# Mutating a minibinder against a Marinospirillum lipocalin-like protein

The target is a lipocalin-like domain-containing protein from Marinospirillum.

Target sequence: MHPKPFLAGAALLLLGTLSSNLHADAGQITGTWQCQQRLHPDPQVIVQLDYEHQFSPNRQFNLGGSLQAEFAGNQLLYRFRGDGDWSIENGHLLIETRNSEFRPDNATAQQFHDLGILKADQFNNAQSSDRFEILQLTNRDLHLKHTRENFITRCKRG

Starting binder sequence: LEKLIRLIERLLEEFPTMTMAGQVASVLQLALAYEKGEDVILTNADGDTFTIDVNEGTMEKKIA

Folding the sequences together gives this model.
Amino acid sequence: MHPKPFLAGAALLLLGTLSSNLHADAGQITGTWQCQQRLHPDPQVIVQLDYEHQFSPNRQFNLGGSLQAEFAGNQLLYRFRGDGDWSIENGHLLIETRNSEFRPDNATAQQFHDLGILKADQFNNAQSSDRFEILQLTNRDLHLKHTRENFITRCKRG
Amino acid sequence: LEKLIRLIERLLEEFPTMTMAGQVASVLQLALAYEKGEDVILTNADGDTFTIDVNEGTMEKKIA
């Protein structure tokens, strides 16, 4: 005969509901993350970003890294950075970019810039507001989904 | 090359809310279509779809 574990079940349910109501903790986001995102919209077009994202306790961020694009067997390389403000709202990470820089980092990228095909300086000092759903946040992992675009950014602490 | 540049400028006007990565990817998709001489269909972050005829140098929003 199985005892009815009503009190144990209720206690477990209460602990479960308390845990499910936790929101992303800004303190847990604070620090330095190594982030990657990849877009592959066509067999011959790949865009890969690798960057460091630093979240400061004072609601400011800094990021910087590289963009590698593959285009019909050609490799374009760019360097970028940005800074601005960050916040957490309802399980979302809000990023307000105040300053940004984007520049060619190889001859092919410079050529695309000079020809007007992809003018890198159009992203200099660009301001943007971005909203990410936080898919995962642990001490080691931060996974973000951009709410308007079809990509996921995967970050590891370090 | 002038047709491609005009199409890229129009693309960036119609895709203003995309991230940097999204805009780079879209520009390169257009450049690829131009190199192949093939039409391409691109969608912005608002869900608007555009048909681009690279040979005529035209971009038309698809009426929903």

All structures and binding effects described here are computed predictions, not laboratory measurements.

## The binder's second helix

When M20V+L28V is introduced into the starting binder, predicted binding holds steady. Both mutations shorten hydrophobic side chains in helix 2. V20 keeps target F102 and F123 but loses F80, while V28 keeps target V45 and F71 but loses F112. Binder A31 and L32 also give up contacts, including those with target F71. The remaining nonpolar contact seems sufficient, but without a gain the starting sequence stays as the working design.

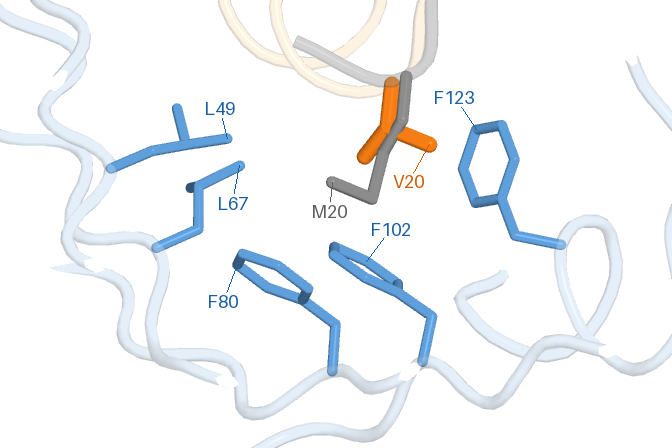
M20V is shown with the old side chain in gray, the new one in orange, and target L49, L67, F80, F102 and F123 in blue. Only one of the repeated predictions is pictured each time, with dashes for its possible hydrogen bonds; only those that persist from model to model count as bonds in the text.

The next mutant is E35M+E56K, and its predicted binding improves. In helix 2, E35 only grazes target F71 and A72, whereas M35 rests against F71. Binder A45 also gains contact with target R148, while loop position 56 has no lasting contact before or after. Methionine plausibly suits an aromatic neighbor better than a carboxylate does, although neither mutation is tested alone. Both enter the working design.

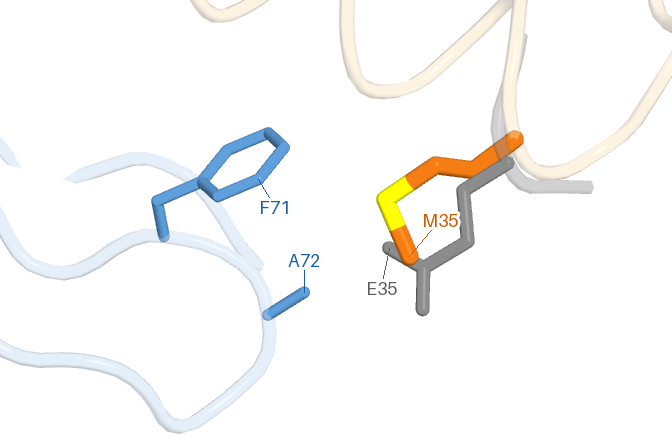
E35M is shown with target F71 and A72.

## The loops facing target R148

In the predictions, D46G appears to compromise binding. Binder D46 forms a salt bridge with target R148, and glycine leaves this loop position without a stable contact. Binder M18 also loses target E149. New contacts elsewhere, including a backbone hydrogen bond between binder T17 and target R148, do not compensate. The lost charge pair is a likely cause, perhaps along with a more flexible loop, and D46 is retained.

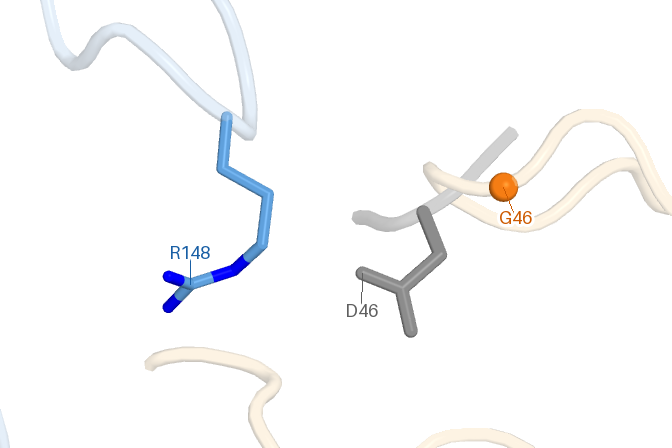
D46G is shown with target R148.

If T17D is made, the mutant is expected to match the working design. Threonine and aspartate at this loop position both merely brush target R148 and E149. The added negative charge forms no salt bridge with the arginine, which suggests that being near an opposite charge is not enough. The mutation is set aside.

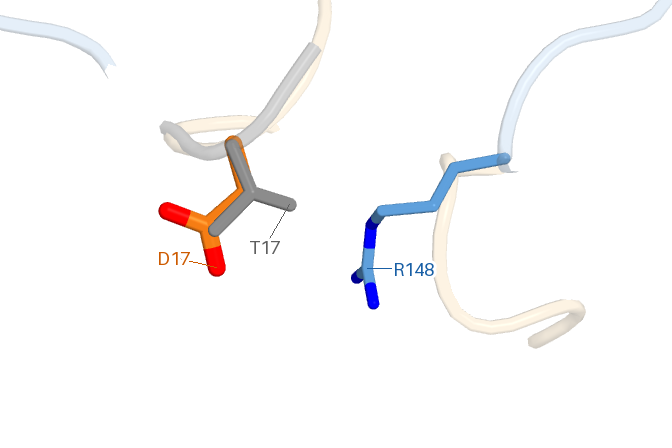
T17D is shown with target R148.

## The target's I117–L118 patch and the interface margins

With I8L+V27F, the binder is predicted to grip the target far worse. Position 8 in helix 1 still meets target I117, and position 27 in helix 2 still meets target L118. Binder V24 gains target V47, and binder M18 loses target E149. These modest changes do not explain so large a decline. The bulky phenylalanine may crowd the site, but its effect cannot be separated from that of I8L. Neither is kept.

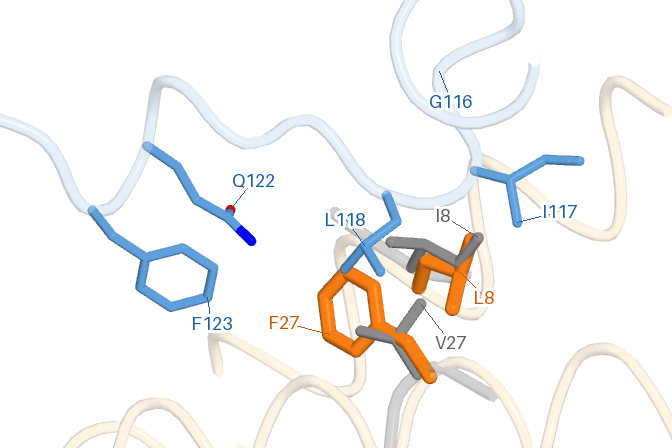
V27F and I8L are shown with target G116, I117, L118, Q122 and F123.

When D39N is introduced into the working design, computed binding is essentially unchanged. The mutation removes a charge from a binder loop while roughly preserving side-chain shape. Neither residue makes lasting contact with the target, consistent with a neutral result, and D39 stays.

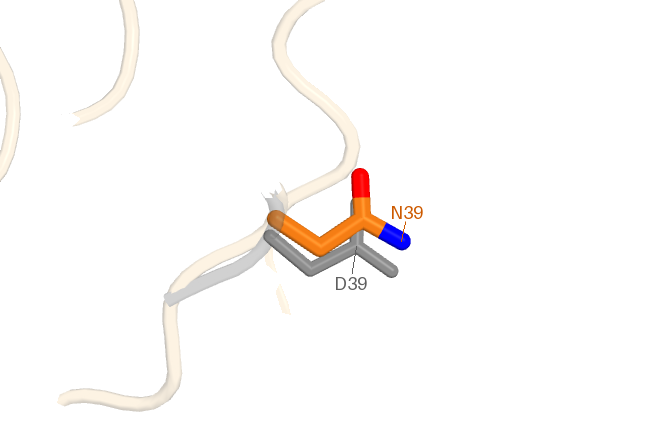
D39N is shown with no target residue close enough to draw.

For R10Q+T17H, the prediction is that binding holds. Position 10 in helix 1 does not engage the target as either arginine or glutamine. In the loop, H17 keeps a glancing contact with target E149 but loses the one with R148. Such marginal contacts seem to contribute little, and the pair is not carried forward.

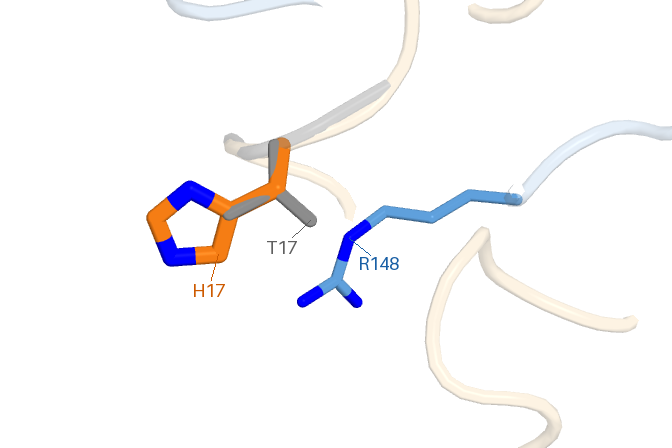
T17H is shown with target R148.

As modelled, P16K appears to boost binding. Neither proline nor lysine at this loop position has a persistent target contact, but binder M20 now also reaches target L67. Replacing proline frees the backbone and may let the start of helix 2 settle differently, and the added charge could also matter. The contacts do not establish a cause. P16K joins E35M+E56K in the working design.

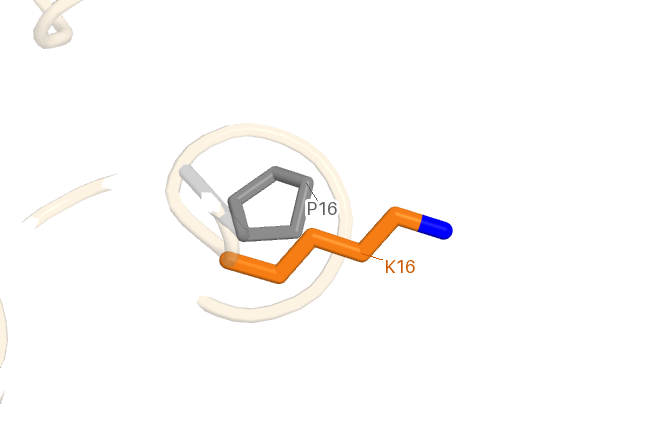
P16K is shown with no target residue close enough to draw.

## Helix 2 against target F71 and Q44

If M20I+L28W goes ahead, the working design is predicted to remain the better binder. I20 keeps target F102 and F123 but loses L67 and F80. W28 retains the leucine's partners, target V45, F71 and F112, and adds L76, I117 and L118. Meanwhile, binder I5 loses target G116 and I117, and binder V24 loses target F123. The large indole may make its contacts at its neighbors' expense, though I20 could share responsibility. The pair is discarded.

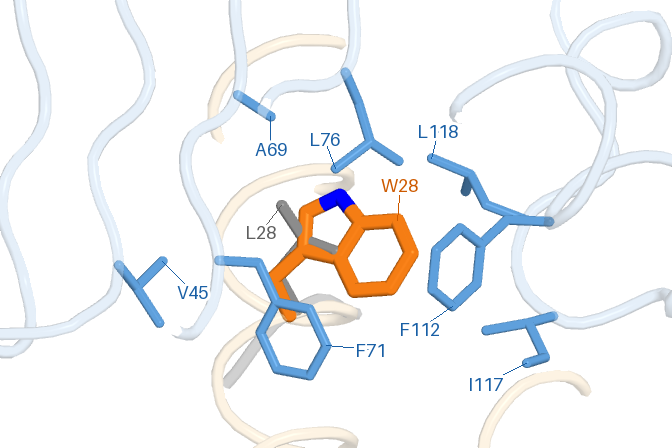
L28W is shown with target V45, A69, F71, L76, F112, I117 and L118.

With K36L, the predicted grip on the target is about the same. K36, in helix 2, donates a hydrogen bond to target Q44, which the leucine side chain can only skim. Binder L32 also loses target F71. The hydrogen bond may be worth little because water competes for both partners. The working design keeps K36.

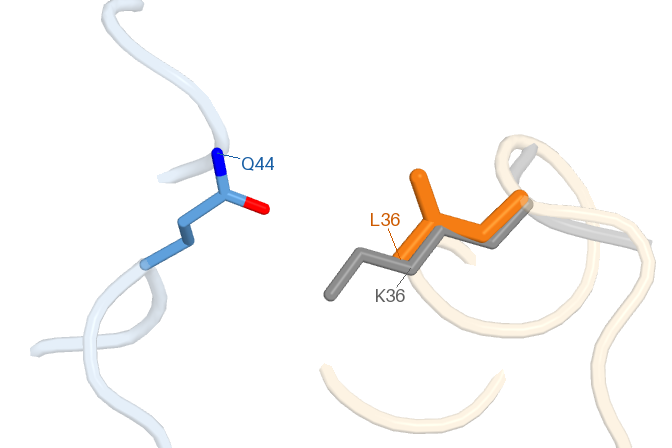
K36L is shown with target Q44.

## Helix 1 and the loop that follows it

When I8V is introduced, predicted binding stays level. The shorter valine hardly reaches target I117, against which the isoleucine rests. Binder I5 loses target G116 and I117, while binder L4 gains contact with the latter. Helix 1 seems able to cover this target loop in more than one way. The mutation is not adopted.

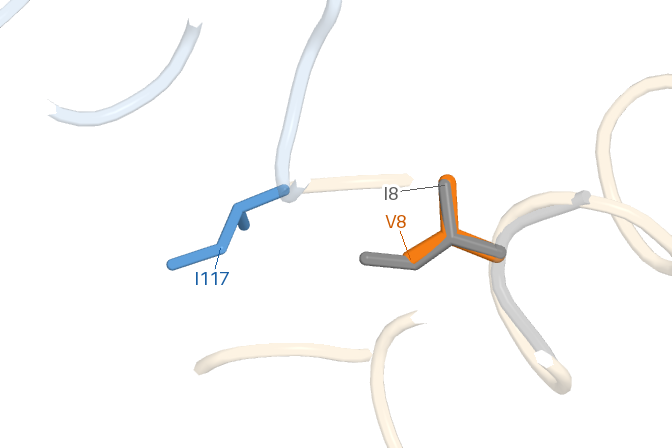
I8V is shown with target I117.

In the case of I5L, computed binding holds. Leucine lies against target G116 and I117 just as isoleucine does. The two side chains have the same size and similar hydrophobicity, so their different branching apparently matters little at this helix 1 position. I5 remains.

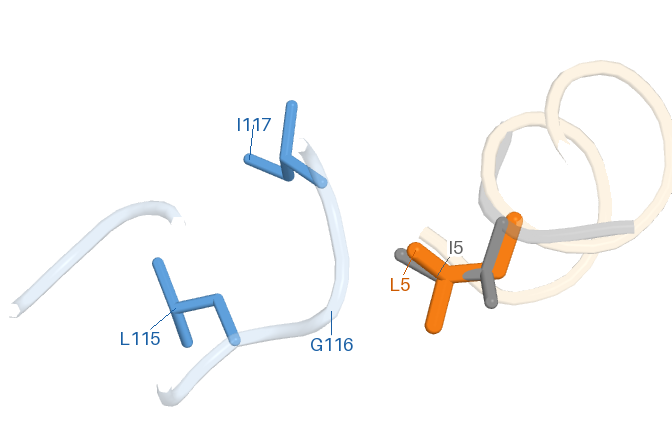
I5L is shown with target L115, G116 and I117.

By the calculations, T17S appears to be neutral. Serine keeps the hydroxyl group, drops a methyl group and, like threonine, only grazes target R148. Together with the aspartate and histidine mutants, this suggests that the loop position accepts varied polar residues. The working design is unchanged.

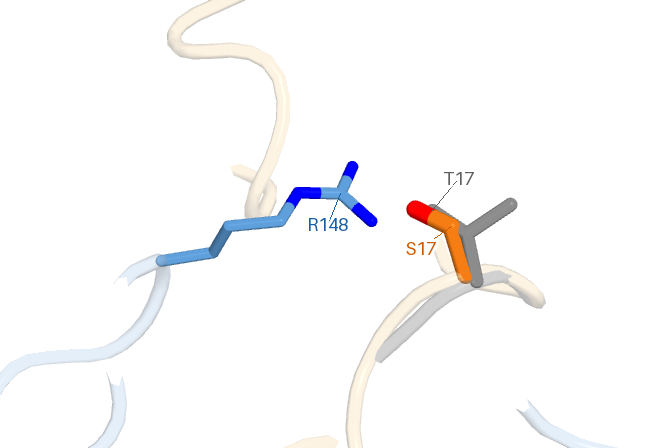
T17S is shown with target R148.

## The hydrophobic face of helix 2

If M20L is made, the mutant is expected to bind about as well as the working design. Leucine meets the same target residues as methionine: L67, F80, F102 and F123. Binder A21 gains target L39, while binder V24 and L32 lose target F123 and F71, respectively. One nonpolar side chain seems to substitute adequately for the other, and M20 stays.

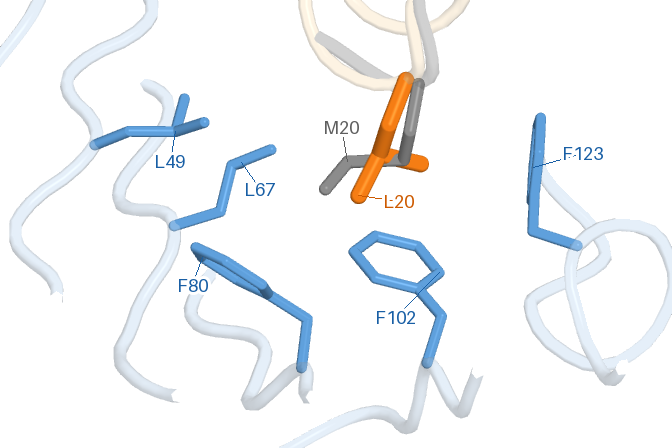
M20L is shown with target L49, L67, F80, F102 and F123.

With L28K, the binder's predicted grip is far weaker. L28 sits among target V45, F71 and F112, but the mutant cannot be placed reliably on the target, so its contacts are unknown. A reasonable inference is that burying a charged amino group among these nonpolar residues costs too much in lost hydration. L28 is retained.

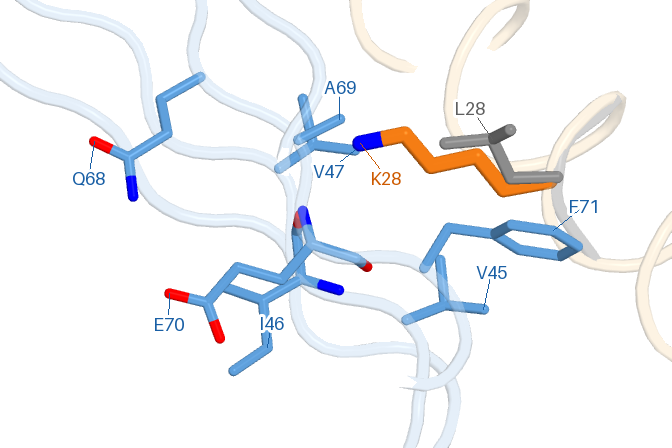
L28K, laid onto the working design's pose, is shown with target V45, I46, V47, Q68, A69, E70 and F71.

When M20P is introduced, modelled binding holds steady. Proline keeps target F123 but gives up the methionine's contacts with L67, F80 and F102, so those contacts appear dispensable. Position 20 begins helix 2, where proline is often well accommodated, and a favorable backbone shape may offset the lost packing. The mutation is not carried forward.

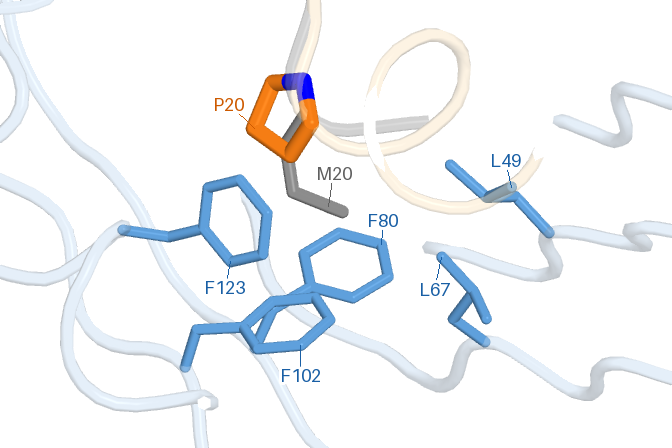
M20P is shown with target L49, L67, F80, F102 and F123.

## The interface as a whole

The best design overall carries P16K+E35M+E56K. It is predicted to bind far better than the starting binder, and its interface is modelled with confidence.

Final binder sequence: LEKLIRLIERLLEEFKTMTMAGQVASVLQLALAYMKGEDVILTNADGDTFTIDVNKGTMEKKIA

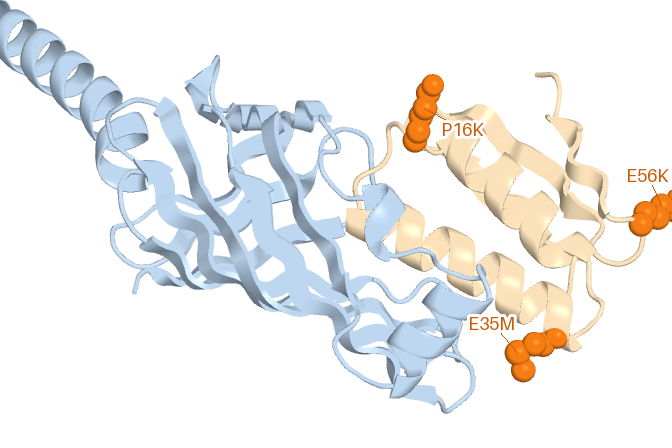
The final complex is shown with the target in pale blue, the binder in pale orange, and the side chains changed by P16K+E35M+E56K as orange spheres.

The predictions favor a binder that presents a nonpolar helical face to this target. In helix 2, V24 and V27 together cover target L67, L118 and F123, while L28, A31, L32 and M35 gather around target F71. Position 28 is best served by a moderately sized hydrophobic residue: leucine fits, and valine is tolerated alongside M20V. Methionine is favored at position 35, with the caveat that it arrives together with K56. Position 20 is permissive despite its aromatic neighbors, accepting leucine, proline and, in a double mutant, valine.

Around this face, the modelled interface uses aliphatic side chains at binder positions 5 and 8 to cover target I117, and hydrogen bonds from binder T19, which is never mutated, to target E149. The predictions favor aspartate over glycine at position 46, opposite target R148, and lysine over proline at position 16, although that residue has no direct partner. Binder positions 10, 17, 36 and 39 tolerate the mutations tried.

The changes to avoid, on these predictions, are lysine at position 28, loss of the aspartate at position 46 to glycine, and the pairs I8L+V27F and M20I+L28W. Both pairs put a large aromatic residue on helix 2, which suggests, without isolating the cause, that this target prefers aliphatic side chains to extra bulk there.